# Design review: a minibinder against GTP 3',8-cyclase

The binder covers a surface made of a helix, an exposed strand and the N-terminal loop of its target, the radical SAM core domain of GTP 3',8-cyclase from Chlorobaculum tepidum. All structures and binding effects here are computed estimates, still to be confirmed by experiment.

Target sequence: RFGRTVDYVRIAVTSACNLRCTYCLKEDAPTQTQQLDVVETSKLIALLAGMGVRKIRFTGGEPLLHPSIPELVRIAKATPGIDTVCITTNGVLLDRQLDALVEAGLDGVNLSLDTLDREKFTSITRRDRFEQVSKALDRLLATPSLTVKLNTLMLRGINNDEIPAFVELTREHDLTVRFMELQPFDDHQIWRTGRFMGAERIRERLADAYPE

Starting binder, 94 residues: GPDIRLKSSATKRVDDYEITVEIYDVDGYRFIIVIVDKPDEDPSVKAFGYDPDDDDENYYTVFLDGVKVSFEGPDEDNPNAPPKIIDVEIDDDD

Backbone model:
């Protein structure tokens, strides 16, 4: 038992994903055939609230593939003790579901977006879905009730030249961008090909583009 | 409220980090909770459901807060057995 209060928990609600990213495989538990249904999610959130959790983030493969994701948000938000409910998504289905998620009480969205270039997006994700994700970003930026953050995974030789463009986006909008390192542990071999970009390299790119 | 029971747990210390895998039963539903506890930081926690009767879901790899945790979940024949943390890998440069 820890001597610390658990305040924030990520709940993986499905293993399904509608993208095939070169770096994303076997990240979470293998819940291959099952999703957390509404009853299971209610039980889990009750457990977490009893542990003192106040913030829930729905994740998975792609949580928006869960057929009841707005209801899961509603259940979490209605649970005593839970005050903040967020989702991390690749954004492909977000435009269609955003109104329902906001109505259910969603507080924030982390959008996984590794590039602002359509062809790079297709190369990284192996799906031509950039237009849907770009529209989702526009919708998020037009929704003042939501806290919006971009999660951008830095892939050396692929998107490292885009750091200034992402930073410029934060100057034009009420938006936070989090640049993330690909973890050096990999099941996909991408780490061993030198595509990993560490935090020091990211700071160097920012210093070059914005000598603050 | 719901009948919440901690069924089993395993903890492994690697460097300054404490990695815990807990198995819970809540009104007959089973959940795995993975906790990465670093010095001077709030714990990072990931939670997901599991089916104790599924033979093919006994090995897990979880990435959480710069840590890769590999563990073996409860055996279908002994669902109260503690999980077995097989490996913990930490990003040393960060």
């Amino acid at each position: 038992r820890f001597g610390r209060t658990v305040d924030y928990v990520r709940i993986a609600v499905t293993s399904a994903c509608n993208l095939r990213c070169t770096y994303c495989l076997k990240e979470d538990a293998p819940t291959q055939t099952q999703q957390l249904d509404v009853v299971e999610t209610s039980k889990l959130i009750a457990l977490l609230a009893g542990m003192g959790v106040r913030k829930i983030r729905f994740t998975g493969g792609e949580p928006l593939l869960h057929p009841s994701i707005p209801e899961l948000v509603r259940i979490a938000k209605a649970t005593p003790g839970i005050d903040t409910v967020c989702i991390t998504t690749n954004g492909v289905l977000l435009d269609r579901q955003l109104d329902a998620l906001v109505e259910a009480g969603l507080d924030g969205v982390n959008l996984s977006l590794d590039t602002l270039d359509r062809e790079k997006f297709t190369s990284i994700t192996r799906r031509d879905r950039f237009e849907q994700v770009s529209k989702a970003l526009d919708r998020l930026l037009a929704t003042p009730s939501l806290t919006v953050k971009l999660n951008t995974l830095m892939l050396r030789g692929i998107n490292n030249d885009e750091i200034p463009a992402f930073v410029e986006l934060t100057r034009e909008h009420d938006l936070t961008v989090r640049f993330m390192e690909l973890q050096p542990f990999d099941d996909h071999q991408i780490w061993r090909t030198g595509r990993f970009m560490g935090a020091e390299r990211i700071r160097e790119r920012l210093a070059d583009a914005y000598p603050e | 409220g719901p009948d919440i029971r901690l069924k089993s747990s395993a903890t492994k210390r690697v460097d300054d980090y404490e990695i815990t895998v807990e198995i819970y039963d809540v009104d007959g539903y089973r959940f795995i909770i993975v906790i990465v506890d670093k010095p001077d930081e709030d714990p990072s926690v990931k939670a997901f459901g599991y089916d104790p009767d599924d033979d093919d879901e006994n090995y897990y790899t979880v990435f959480l807060d710069g840590v890769k945790v590999s563990f073996e979940g409860p055996d279908e024949d002994n669902p109260n057995a503690p999980p077995k943390i097989i490996d913990v890998e930490i990003d040393d440069d960060d």

The starting binder lays its sheet across the target's helix around Lys43, Leu44 and Leu47. Binder Val45 and Ala47 pair through backbone hydrogen bonds with the target's strand at Arg10 and Ala12. Each mutant is compared with the working design, the best so far, which begins as this sequence.

## The helix face and the strand beside it

The first mutant changes phenylalanine 31 to isoleucine and leucine 64 to phenylalanine. Phe31 rests on the target's Glu40, Lys43 and Leu44, and Leu64 on its Arg10. Predicted affinity decreases sharply, and no reliable binding arrangement emerges. A shorter, branched side chain may cover the helix poorly, though the new ring at 64 could also be responsible.

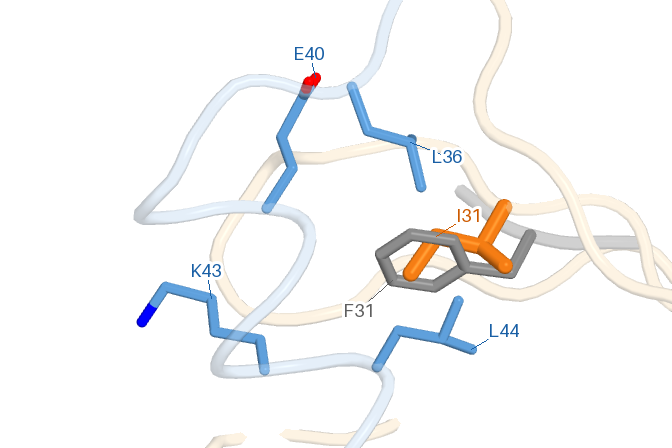
Phenylalanine 31 to isoleucine near target Leu36, Glu40, Lys43 and Leu44, with the old side chain gray, the new one orange and target residues blue. These views use one predicted model apiece and draw its polar contacts as dashes; the description keeps to bonds found in a majority of the models.

Next come lysine 46 to glutamate and phenylalanine 63 to aspartate. Lys46 lies against the target's Arg10, and Phe63 against its Phe185. The pair is expected to help, and this mutant becomes the working design. The binder repositions: Glu46 stays against Arg10, Asp63 has no lasting contact, Leu64 draws away, and binder Asp65 gains a salt bridge to Arg10. More negative charge near that arginine is a plausible reason, although neither mutation is tested alone.

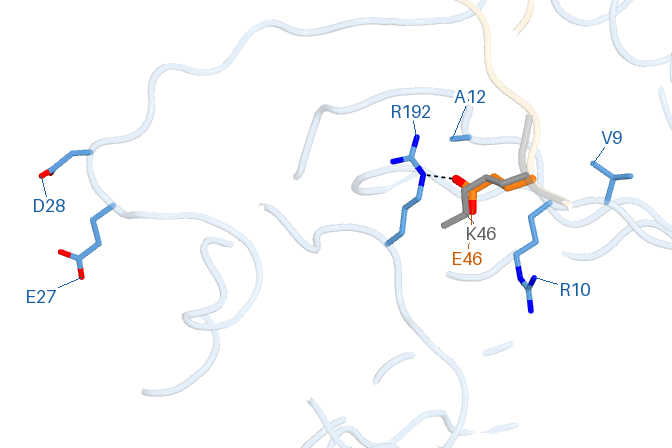
Lysine 46 to glutamate, with target Val9, Arg10 and Ala12 among the residues shown.

Valine 26 to glutamine is paired with aspartate 65 to tryptophan. Val26 sits on the target's Lys43 and Leu47, while Asp65 holds the new salt bridge. Predicted affinity falls steeply. Gln26 leaves the helix, and Trp65 leans on the target's Arg178. In the altered arrangement, binder Asp27 loses its salt bridge to target Lys43, and binder Ile4 moves from Leu47 to Lys43. A polar residue probably suits this hydrophobic patch poorly, but the tryptophan may contribute.

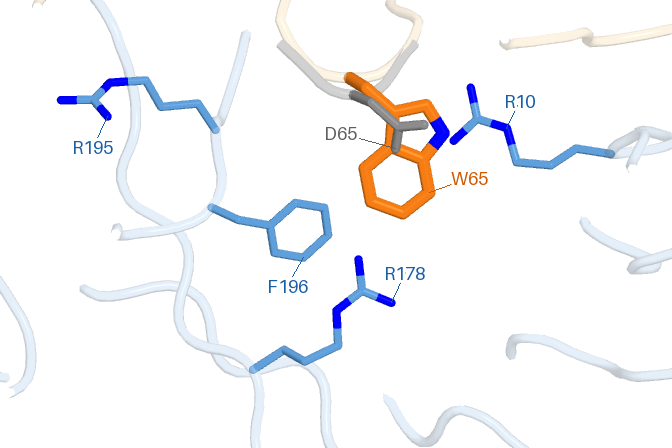
Aspartate 65 to tryptophan beside target Arg10, Arg178, Arg195 and Phe196.

Another mutant takes phenylalanine 31 to lysine, on the helix, and phenylalanine 48 to methionine, where the ring only grazes the target's Ala12. This is expected to hurt badly, and the complex cannot be placed with confidence. Lys31 would put a charge by the target's Leu44 and Lys43, a likely penalty, though the effect of Met48 is not separable.

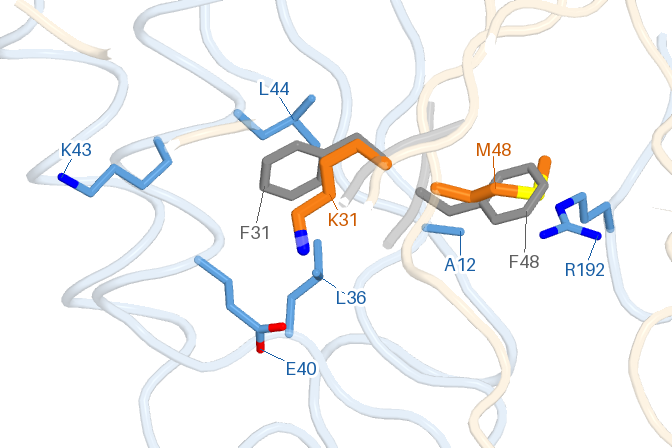
Phenylalanine 31 to lysine and phenylalanine 48 to methionine, overlaid on the working design's pose near target Ala12, Glu40, Lys43 and Leu44.

Threonine 11 to tyrosine alters a residue clear of the target, while isoleucine 33 to valine trims one touching its Leu47. Predicted affinity is essentially unchanged, so the working design stands. The binder shifts, Tyr11 finds no partner, and Val33 just reaches Leu47. Full contact here seems dispensable.

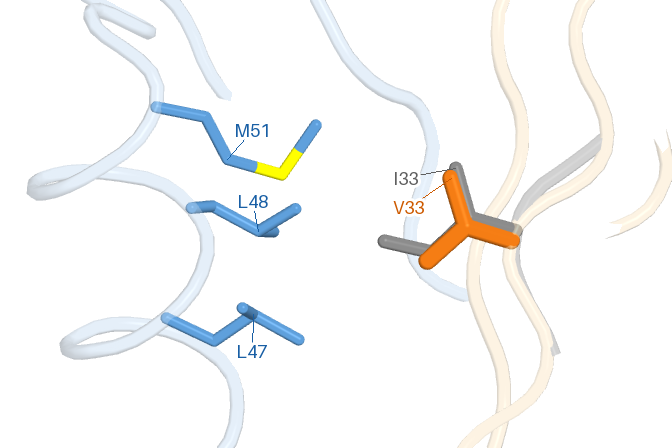
Isoleucine 33 to valine beside target Leu47, Leu48 and Met51.

Phenylalanine 31 to tryptophan enlarges the ring on the helix, and accompanies aspartate 56 to asparagine, in a loop that skims the target's Gln32. The predicted loss of affinity is large, again with no dependable model of the complex. The indole may be too big. Every mutant lacking Phe31 fares this way despite different companion mutations, suggesting a close fit for phenylalanine.

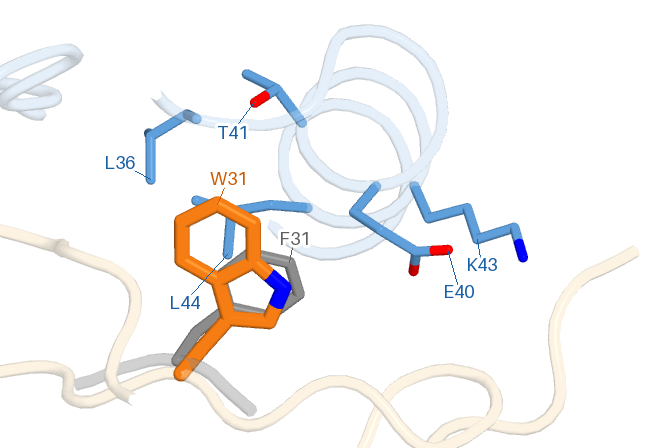
Phenylalanine 31 to tryptophan among target Leu36, Glu40, Thr41, Lys43 and Leu44.

## Around the target's arginines and N-terminal loop

Valine 62 to isoleucine and serine 70 to aspartate change strand residues with no regular target contact. The pair is expected neither to help nor to hurt, and is left behind. The binder moves, but both positions remain outside the interface, which probably explains their indifference.

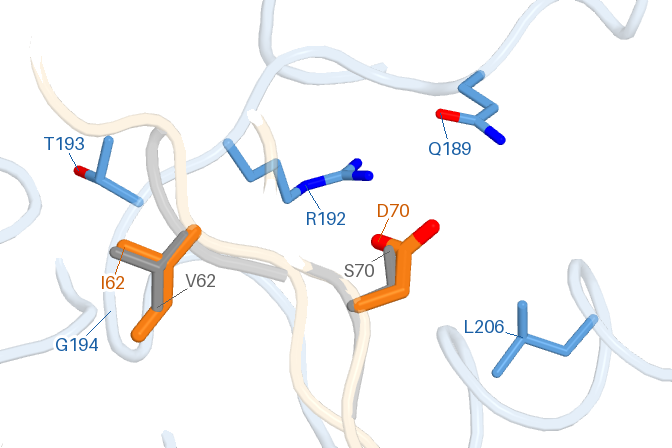
Valine 62 to isoleucine and serine 70 to aspartate, with the old binder overlaid on the new pose and target Gln189, Arg192 and Thr193 among the residues drawn.

Aspartate 37 to isoleucine and aspartate 65 to asparagine remove the acids that form salt bridges with the target's Arg4 and Arg10, respectively. Predicted affinity holds level, and the mutant is not adopted. Ile37 only brushes Arg4, and Asn65 lets go. However, binder Glu46 now forms a salt bridge to Arg10, and the backbone of binder Asp63 hydrogen bonds to it. Neighbouring acids can apparently stand in for one another.

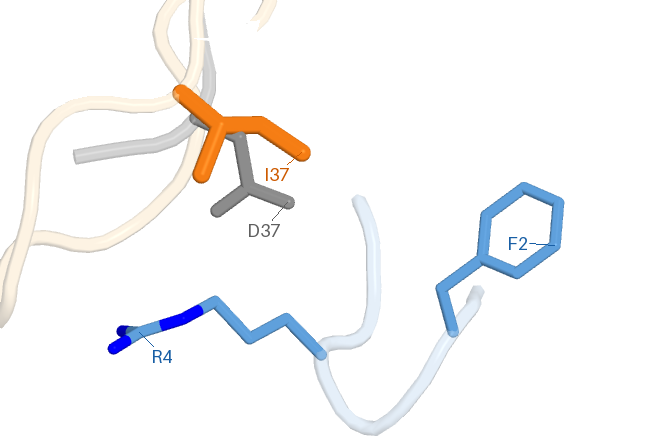
Aspartate 37 to isoleucine near target Phe2 and Arg4.

The following mutant combines glutamate 46 to glycine with aspartate 65 to threonine, both at residues contacting the target's Arg10. A large decrease in affinity is predicted. The binder shifts, Gly46 scarcely meets target Val9 and Arg10, and Thr65 offers the arginine a hydrogen bond. This time Glu46 is unavailable to take over the salt bridge, and glycine may also loosen the pairing strand.

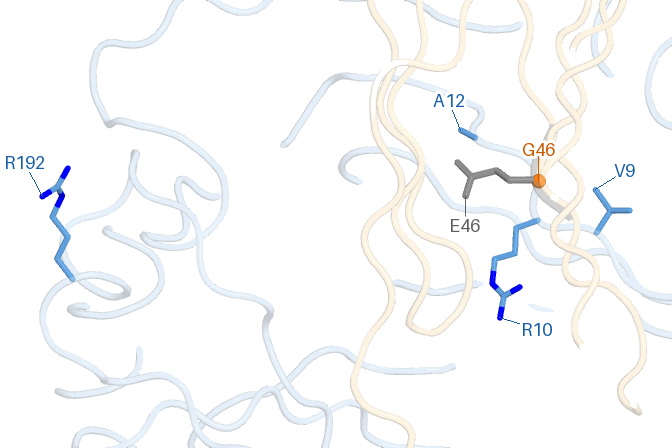
Glutamate 46 to glycine beside target Val9, Arg10, Ala12 and Arg192.

Glutamate 22 to lysine and leucine 64 to lysine replace residues in glancing contact with the target's Arg1 and Arg10, respectively. Together they are expected to hurt considerably. Neither lysine engages the target, and the displaced binder loses the backbone hydrogen bond from its Ala47 to target Ala12. Repulsion from the arginines is a reasonable inference. Both mutants replacing Leu64 do poorly, so that leucine might also support the binder's fold.

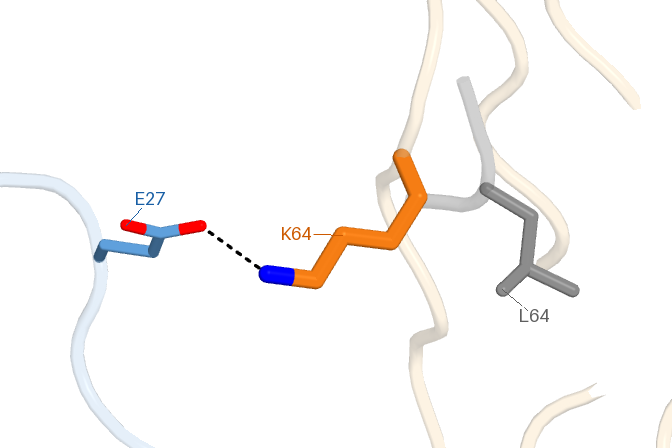
Leucine 64 to lysine near target Glu27, with the old binder overlaid on the new pose.

Threonine 20 to tyrosine, at a light contact with the target's Arg4, comes with aspartate 65 to phenylalanine, at the Arg10 salt bridge. Predicted affinity stays about the same, and the working design is retained. The binder resettles with Tyr20 against target Arg1 and Phe2, while binder Glu22 and Pro43 also engage Phe2. Phe65 grazes target Arg178, and binder Glu46 again takes over the salt bridge. The added loop contacts bring no evident net gain.

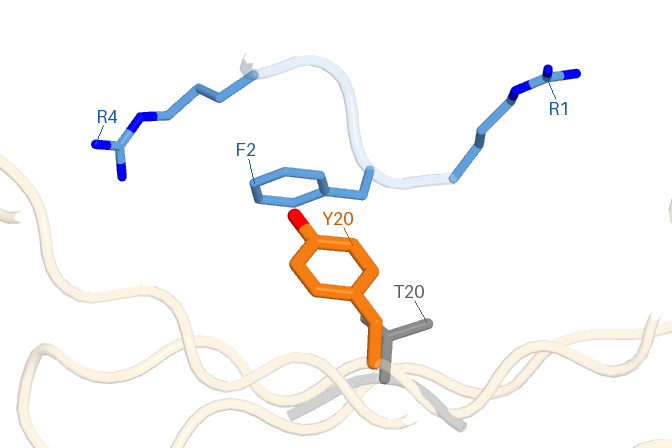
Threonine 20 to tyrosine beside target Arg1, Phe2 and Arg4.

## The helix, the paired strands and the periphery

Tyrosine 29 to leucine is tried with isoleucine 35 to leucine. Tyr29 spans the target's Val39, Glu40 and Lys43, and Ile35 touches its Arg4. Predicted affinity decreases. Leu29 no longer reaches Val39, and Leu35 makes only faint contact with target Val6. Binder Asp65 gains a salt bridge to target Arg178 as the binder moves, but this seemingly cannot offset the lost coverage.

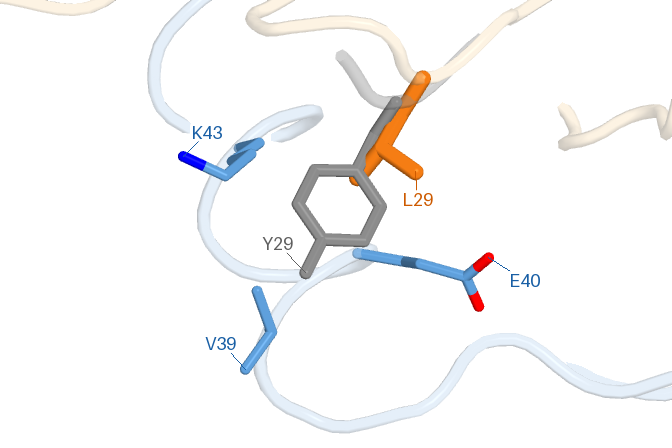
Tyrosine 29 to leucine against target Val39, Glu40 and Lys43.

Glutamate 18 to aspartate shortens a side chain resting on the target's Phe2, while glutamate 89 to lysine reverses a charge that has no target partner. No appreciable change in affinity is predicted, and neither is kept. The binder adjusts, Asp18 loosens its contact with Phe2, Lys89 stays free, and binder Asp65 pairs with target Arg178. These peripheral contacts appear to carry little weight.

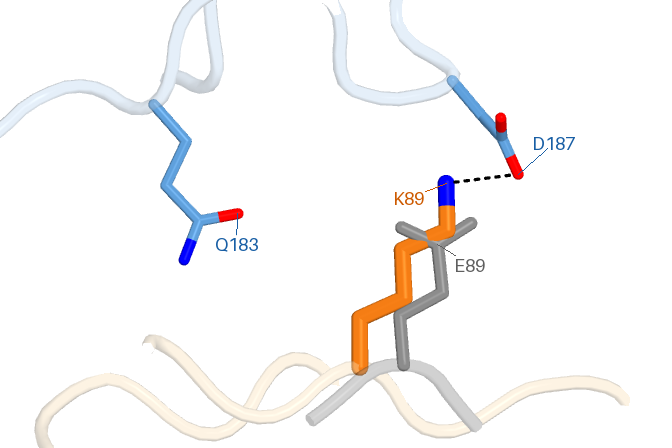
Glutamate 89 to lysine near target Gln183 and Asp187.

Aspartate 37 to threonine, at the salt bridge with the target's Arg4, joins alanine 47 to leucine. Ala47 bonds to the target's strand and points at its Leu44. The mutant is expected to hurt severely and yields no trustworthy complex. Since isoleucine is tolerated at 37, suspicion falls on Leu47 of the binder, whose bulk could wedge the paired strands apart.

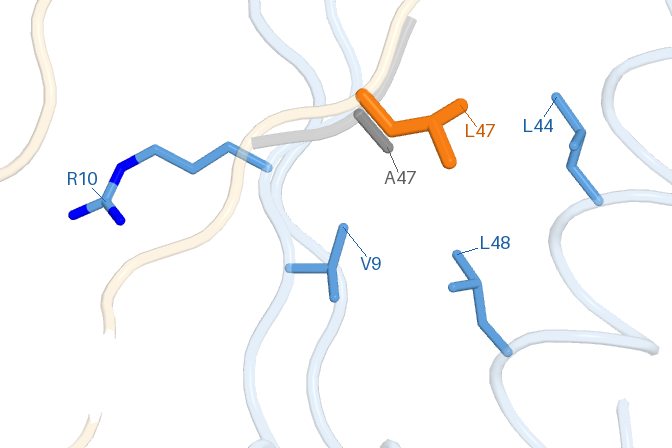
Alanine 47 to leucine among target Val9, Arg10, Leu44 and Leu48.

Lysine 7 to valine and glutamate 76 to lysine change a strand residue and a loop residue, neither in sustained contact with the target. Predicted affinity increases, making this the working design. Both new side chains remain off the interface, while the binder shifts and its Pro39 meets the target's Phe2. The contacts do not clearly explain the gain.

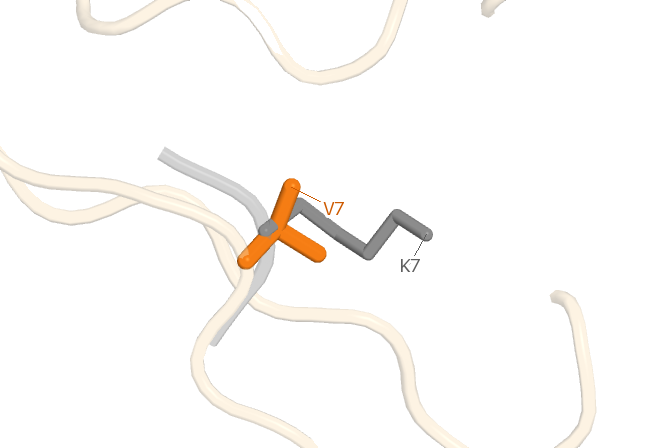
Lysine 7 to valine, with no target residue near enough to draw.

Valine 26 to tyrosine and isoleucine 33 to phenylalanine put rings on the helix face. Val26 touches the target's Lys43 and Leu47, and Ile33 now touches its Met51. Predicted affinity decreases greatly. Tyr26 keeps the same partners, and Phe33 spreads over target Leu44, Leu47, Leu48 and Met51. Yet the binder is displaced: its Tyr24 loses target Leu47, and its Glu18 and Asp37 lose target Phe2. The added bulk probably disturbs how the whole sheet sits.

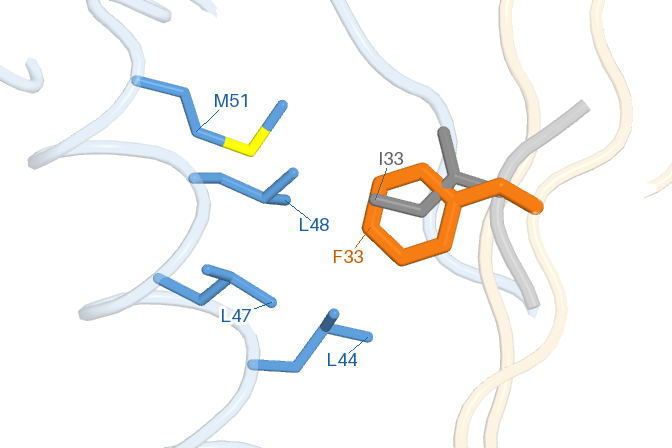
Isoleucine 33 to phenylalanine against target Leu44, Leu47, Leu48 and Met51.

## What this surface asks of a binder

The best design carries lysine 7 to valine, lysine 46 to glutamate, phenylalanine 63 to aspartate and glutamate 76 to lysine. Its predicted affinity is far above that of the start, with a confidently modelled interface.

Final sequence: GPDIRLVSSATKRVDDYEITVEIYDVDGYRFIIVIVDKPDEDPSVEAFGYDPDDDDENYYTVDLDGVKVSFEGPDKDNPNAPPKIIDVEIDDDD

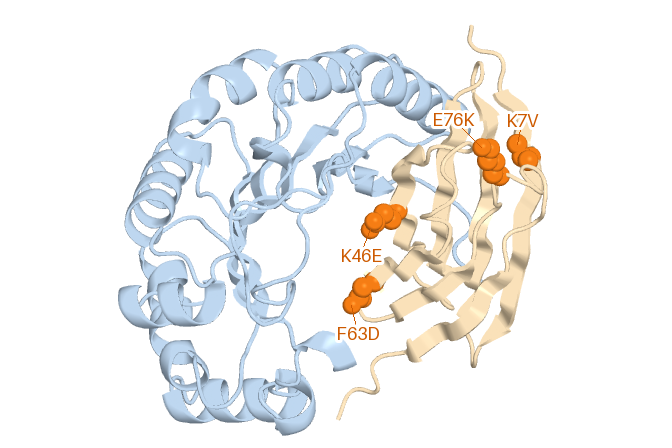
The final complex, with the target pale blue, the binder pale orange and side chains that differ from the start as orange spheres.

On the target's helix, the predictions favor a closely fitted, largely hydrophobic face: binder Phe31 over Glu40, Lys43 and Leu44, Tyr29 reaching Val39, and compact aliphatic residues at 26 and 33. Binder Ile4 and Tyr24 cover target Leu47, and Asp27 pairs with Lys43, though these go unmutated. Along the target's strand, the predictions favor backbone pairing through binder Val45 and a small Ala47, with an acid at 46 or 65 available to target Arg10. Contacts with the target's N-terminal loop look more negotiable.

The predictions argue against replacing Phe31, adding bulk at 47 or at 26 and 33 together, putting a polar residue at 26, removing the acids at both 46 and 65, and placing lysines near the target's arginines. Because mutations come in pairs throughout, each preference for a single position remains an inference.